# Fitting a minibinder to a DUF4325 protein

A surface that mixes charged and nonpolar side chains poses an awkward chemical problem. Covering its nonpolar groups releases water favorably, but covering its charges is costly unless they gain new partners. The largely helical site studied here, on a DUF4325 domain-containing protein from Methanobrevibacter, had both kinds of group.

Target sequence: MKVKEIKIEKEIYKKLGMRESAESFFKNLDNDVPTIIIDFDNVEFMSRSFAQEYIYQKTQRKNKIEETNMSKFVKSMYDVVCNDYKKHLTNL

Starting minibinder, 94 residues: MSKKFYRILLKIVRRFKGLIPPKTLRAIYKFLRRLAGRDSDSADGKLFFLQALYFIVDAVEDARLAGKDSPRTRWFRERNADDLIKAFELAAKA

The two are predicted to dock like this:
Amino acid sequence: MKVKEIKIEKEIYKKLGMRESAESFFKNLDNDVPTIIIDFDNVEFMSRSFAQEYIYQKTQRKNKIEETNMSKFVKSMYDVVCNDYKKHLTNL
Amino acid sequence: MSKKFYRILLKIVRRFKGLIPPKTLRAIYKFLRRLAGRDSDSADGKLFFLQALYFIVDAVEDARLAGKDSPRTRWFRERNADDLIKAFELAAKA
């Protein structure tokens, strides 16, 4: 089974600020690998708008996207936005 | 003085306040007041400044996306200020 690992800092930047950067990143992701591990090593910052787009794009894909090495600061933003997205899907 | 970041962000918010929904605008002002109480020379203060800056950019961007009903645009507009404040509070506790 193929797993592809991608360092998002190398593909974008150490500060993940712009919604369109997340959108572009997912456009370039391989569609044929069953699992992609996105490594957040060296990422110092993630904005709310980047996290929203990232999570939206992640939920639209058929392949499995996993995240590793998020700092506590980055993970806090990710988790809050992820939880808010889940509430949106289940609420009327 | 550390208040210069606060004043810069306040000018930006005032420039765009007519585009920002009132609830989001209140949350932005609330967040900016918290930034003003932080040490802008610290690493944490600089991260709060970046989050505040991108919060304002995001609020303006959400307003420009407003007016059309899609699942994506509806979600982007909802309660986004609360997400930012909560994330900072959790990160500050770590």
């Amino acid at each position: 089974m193929k797993v592809k690992e991608i360092k998002i800092e190398k593909e974008i930047y150490k500060k993940l600020g712009m919604r369109e950067s997340a959108e572009s990143f997912f456009k370039n992701l391989d569609n044929d690998v069953p699992t992609i591990i996105i490594d957040f090593d060296n990422v110092e910052f993630m904005s709310r708008s980047f996290a929203q787009e990232y999570i939206y794009q992640k939920t639209q894909r058929k392949n499995k996207i996993e995240e590793t090495n998020m700092s506590k600061f980055v993970k806090s933003m990710y988790d809050v936005v992820c939880n808010d997205y889940k509430k949106h899907l289940t609420n009327l | 003085m550390s208040k210069k970041f606060y004043r810069i962000l306040l000018k930006i918010v005032r420039r765009f306040k007519g585009l920002i929904p009132p609830k989001t605008l209140r949350a932005i002002y609330k967040f900016l007041r918290r930034l003003a109480g932080r040490d802008s020379d610290s690493a944490d203060g600089k991260l709060f400044f970046l989050q505040a800056l991108y919060f304002i950019v995001d609020a303006v961007e959400d307003a420009r996306l407003a007016g059309k009903d899609s699942p994506r645009t509806r979600w982007f507009r909802e309660r986004n200020a609360d997400d930012l404040i909560k994330a900072f509070e959790l990160a500050a506790k770590a």

All structures and binding outcomes here were predicted by computer, not measured. Each step made replacements in the working design, the best binder so far, and was compared with it.

## Binder helices 3 and 4

Step 1 combined L47F in helix 3 with F76R in helix 4, and predicted binding was weaker. The first enlarged a nonpolar side chain, while the second exchanged a ring for a positive charge. Neither the start nor the variant could be placed reliably on the target, so contacts offered no explanation.

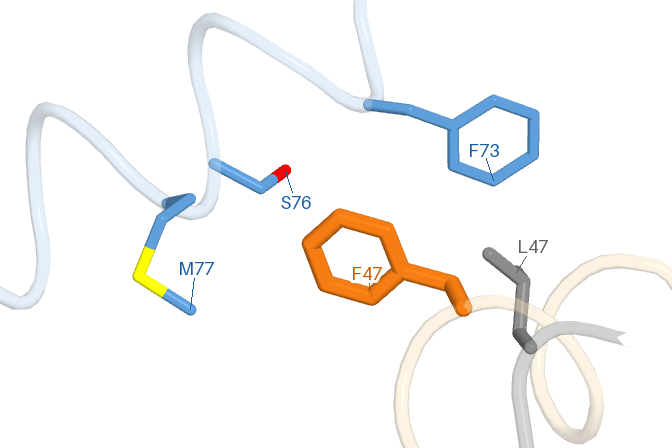
L47F near target F73, S76 and M77, with the old binder laid onto the new pose (old side chain gray, new orange, target residues blue). These views use one predicted model apiece and draw its polar contacts as dashes; the text goes by what most predictions agree on, which may be fewer bonds.

Step 2 paired L50I with W75R in the same helices and underperformed in silico. It reshaped one nonpolar side chain and made another charged, but the binding arrangement remained too uncertain to interpret. The start stayed the working design.

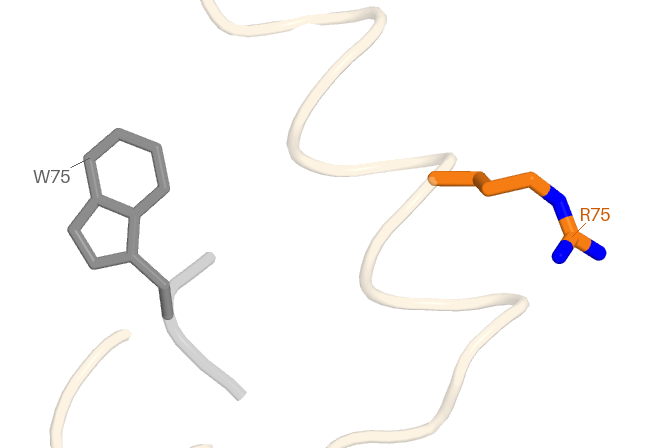
W75R, with the old binder laid onto the new pose and no target residue close enough to draw.

## Helix 5 and its neighbors

In step 3, D83L in helix 5 was predicted to strengthen binding. A well-defined complex emerged, with binder L83 resting against target R48, V80, V81 and D84. Leucine probably suited the valines better than aspartate, which is costly to bury and could repel target D84. This became the working design.

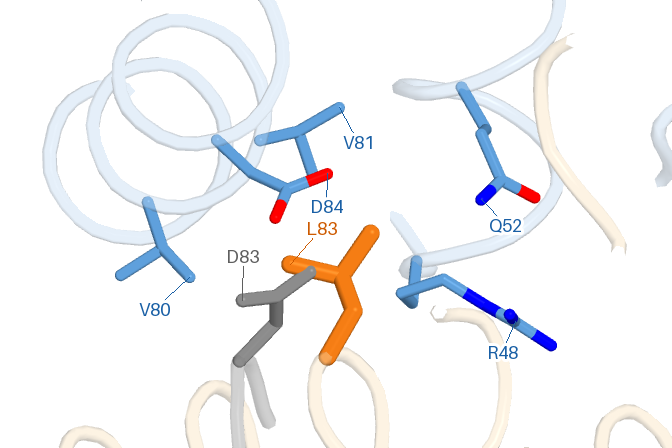
D83L among target R48, Q52, V80, V81 and D84.

Step 4 introduced L65F and A87P, and predicted binding was reduced. Binder L65, in helix 3, had only grazed target R19, while A87, in helix 5, had packed against target M77. The variant had no dependable placement. Proline may have disturbed helix 5, though the two replacements were not separated.

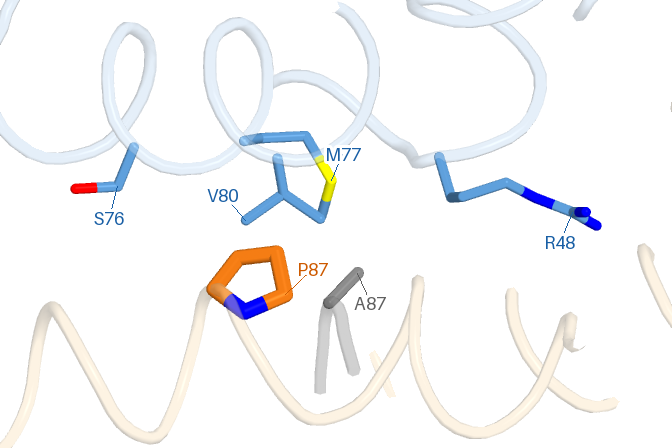
A87P near target R48, S76, M77 and V80, with the variant laid onto the earlier pose.

L83K, in step 5, was predicted to weaken binding greatly. The leucine's snug contact gave way to an uncertain complex. Although lysine might have paired with target D84, it probably brought its charge too close to the valines and to target R48.

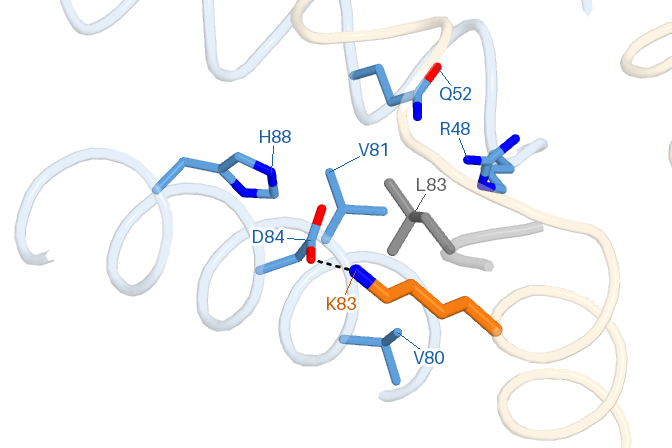
L83K among target R48, Q52, V80, V81, D84 and H88.

Step 6 tried L83W, which underperformed in silico. Tryptophan kept the position largely nonpolar, yet no reliable complex formed. Its rigid double ring may have been too bulky for the space that leucine filled beside target V80 and V81.

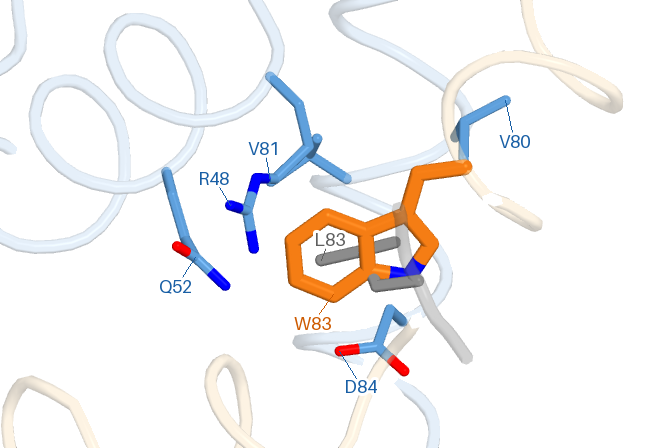
L83W near target R48, Q52, V80, V81 and D84, with the variant laid onto the earlier pose.

With R72P and W75Q in step 7, both in helix 4, predicted binding was much weaker. Binder R72 had formed salt bridges with target E23 and E53, and W75 had lain against target Y56 and Y85. The variant could not be positioned with confidence. Lost charge pairing, lost aromatic packing and a proline in the helix were all plausible causes.

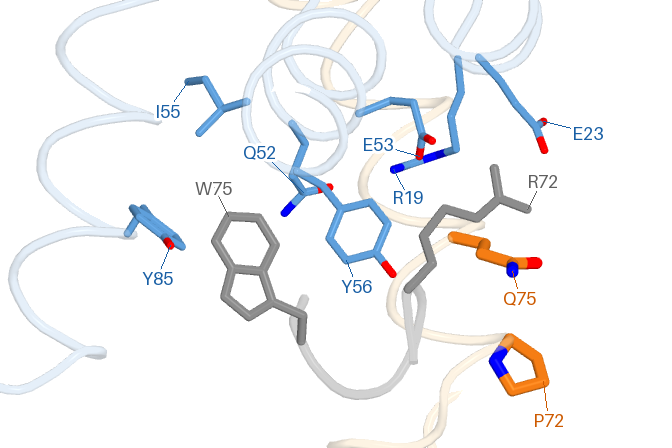
R72P and W75Q near target R19, E23, Q52, E53, I55, Y56 and Y85, with the variant laid onto the earlier pose.

Step 8, L83R, underperformed by a wide margin in silico, and the complex again lost definition. Aspartate, lysine, arginine and tryptophan had all fared worse than leucine here, suggesting that this spot beside the target's valines needed an uncharged side chain of moderate size. L83 was kept.

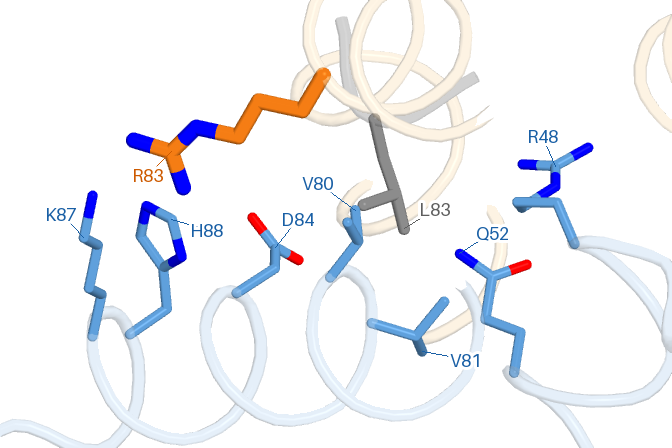
L83R near target R48, Q52, V80, V81, D84, K87 and H88, with the variant laid onto the earlier pose.

## Helix 4 and the polar face of helix 3

Step 9 made P71R in helix 4, leaving predicted binding essentially unchanged. The proline had brushed target Y56, and the arginine merely brushed target L92. Elsewhere, binder L90 gained packing against target S76, while binder R79 lost a hydrogen bond to target H88. Position 71 appeared peripheral, and the replacement was not retained.

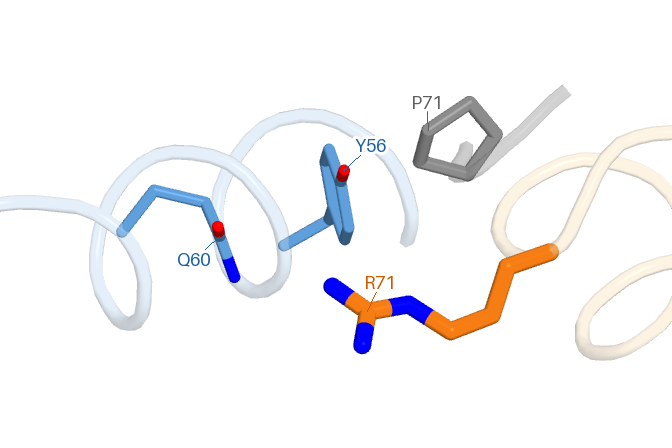
P71R beside target Y56 and Q60.

For D58P in step 10, predicted binding was sharply reduced. Binder D58, in helix 3, had packed against target R48, formed a salt bridge with it, and hydrogen-bonded to target S49, including its backbone. The variant had no trustworthy placement. Proline removed the carboxylate and probably strained the helix too.

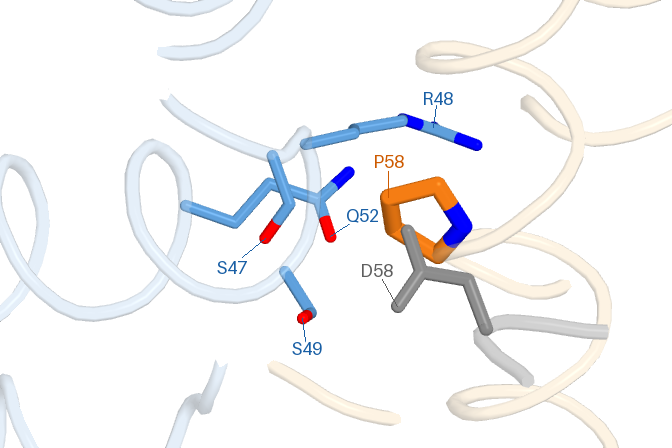
D58P beside target S47, R48, S49 and Q52.

L65N, in step 11, performed about as well in silico as the working design. The leucine's glancing touch on target R19 disappeared, and asparagine found no lasting partner. That contact apparently contributed little, and L65 stayed.

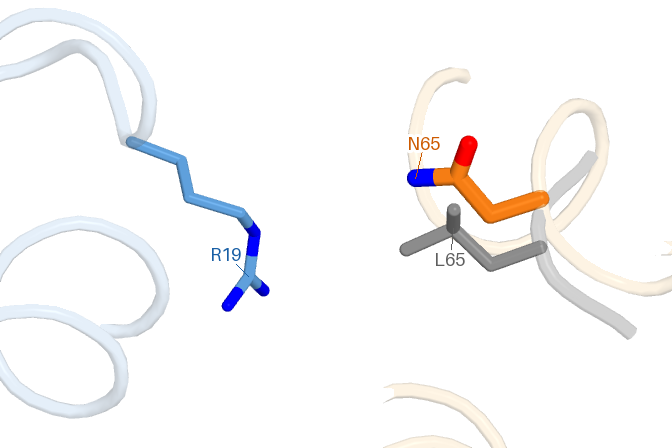
L65N near target R19.

Step 12, E61W, was predicted to weaken binding. Binder E61 had made a salt bridge with target R19, although it also sat near the like charge of target E20. With tryptophan, the complex became uncertain. Any relief of repulsion was apparently outweighed by losing the charge pair or adding a bulky ring in polar surroundings.

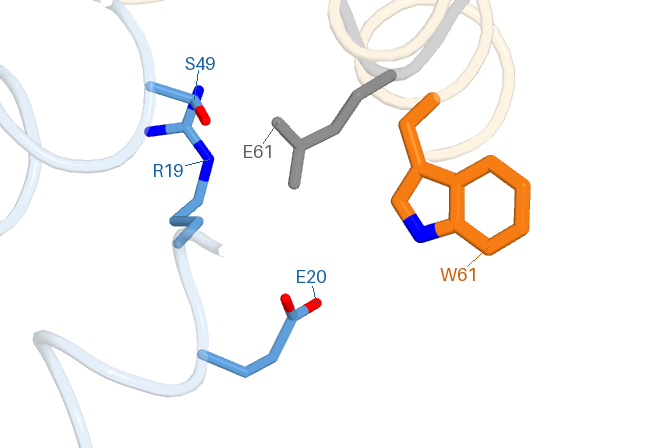
E61W beside target R19, E20 and S49.

Predicted binding was weaker with D58S in step 13. Serine can hydrogen-bond, but it is shorter than aspartate and uncharged, and no dependable complex remained. Together with the proline result, this suggested that the carboxylate's grip on target R48 and S49 mattered, with proline imposing an extra backbone penalty.

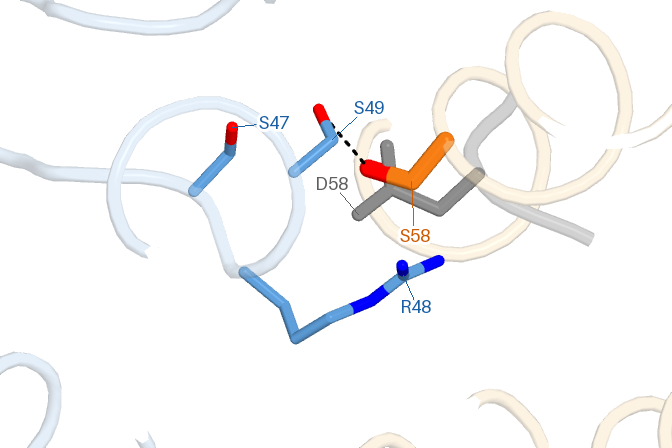
D58S beside target S47, R48 and S49.

Step 14 made D62S, one helical turn along, and it underperformed in silico. Binder D62 had also formed a salt bridge with target R48, and the serine variant could not be placed reliably. That arginine seemed to favor several acidic partners. The working design still carried only D83L.

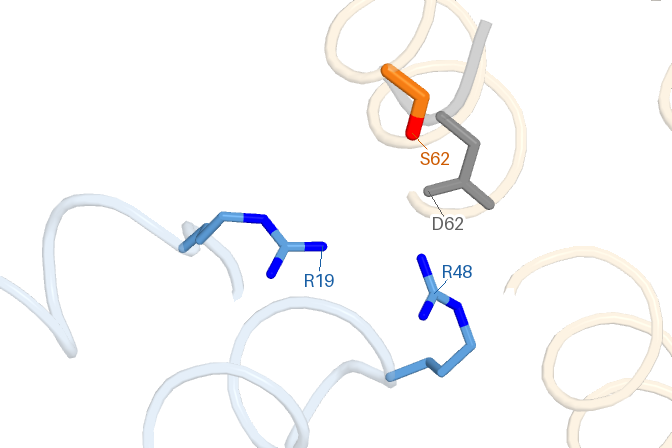
D62S near target R19 and R48.

## The junction of helices 4 and 5

Step 15 combined E78S with L84E, and predicted binding was greatly improved. Position 78, in helix 4, made no persistent target contact before or after. In helix 5, binder L84 had packed against target R48, and E84 kept that packing while adding a salt bridge. Glutamate can lie along an arginine and pair with its tip, making this an attractive explanation, although neither replacement was tested alone.

Contacts also shifted elsewhere. Binder D44 and D62 gained salt bridges with target K72 and R19, respectively, and binder F48 packed against target F73. Binder Q51 lost its packing on target F45, and binder N80 lost a backbone hydrogen bond with target R48. Both replacements entered the working design.

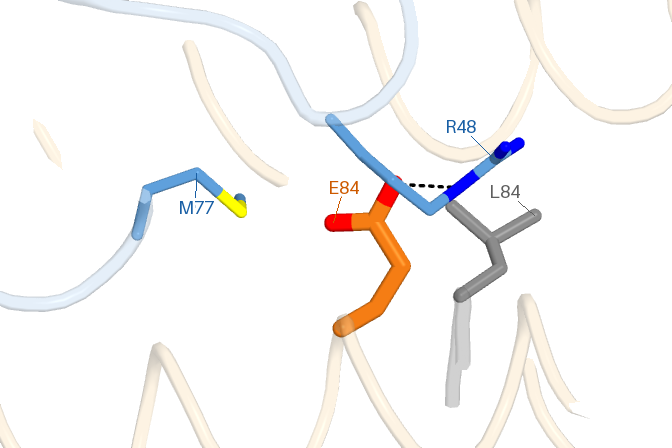
L84E beside target R48 and M77.

In step 16, R79W in the connecting loop was predicted to strengthen binding. Binder R79 had packed and formed a salt bridge with target D84, and hydrogen-bonded to target H88. Tryptophan instead lay against target R48, V81 and D84. Its broad ring may have gained more by covering that surface than exposed polar contacts had provided.

Binder W75 also reached target V81, binder D44 packed on target F73, and binder D58 showed its salt bridge with target R48 again. Binder E61 and D62 lost their salt bridges with target R19, and binder N80 no longer packed on target R48. The replacement was kept.

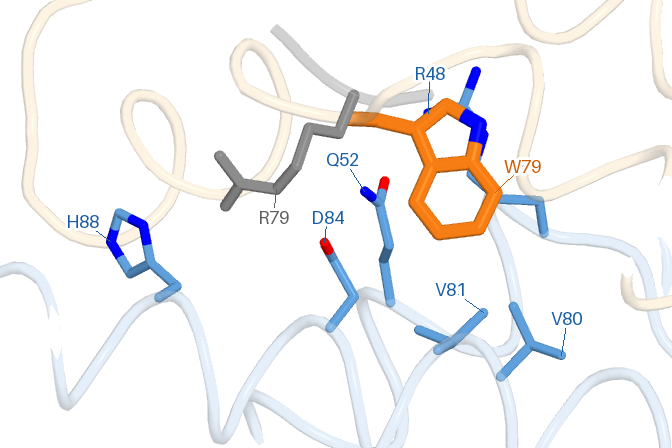
R79W among target R48, Q52, V80, V81, D84 and H88.

## The whole interface

The best design carried E78S, R79W, D83L and L84E. It far outperformed the start in silico and had a confidently modelled interface.

Final sequence: MSKKFYRILLKIVRRFKGLIPPKTLRAIYKFLRRLAGRDSDSADGKLFFLQALYFIVDAVEDARLAGKDSPRTRWFRSWNADLEIKAFELAAKA

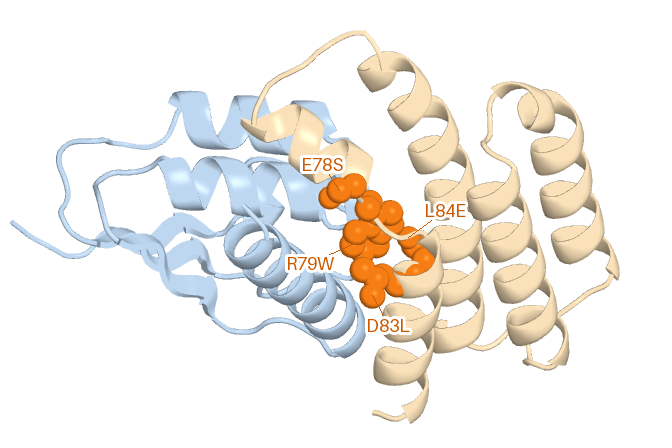
The final complex, with the target pale blue, the binder pale orange and side chains differing from the start as orange spheres.

The predictions favored nonpolar cover around target V80 and V81, with a medium-sized leucine at binder position 83 and a broad tryptophan at 79. Around target R48 and S49, they favored acids, most clearly binder D58 and D62. Binder E84 arrived with a large predicted gain, but its salt bridge was not among the final contacts, so its role was less certain.

In the final model, binder W75 and F76 covered target Q52 and Y56, binder R72 paired with target E53, and binder L47 and F48 met target F73. None was tested alone, so their value was inferred mainly from structure. Binder positions 65 and 71 tolerated polar replacements.

The predictions argued against charge or excess bulk at binder position 83, against removing the acids at 58 and 62, and against tryptophan at 61. Every variant that put a new proline into a contacting helix also underperformed in silico.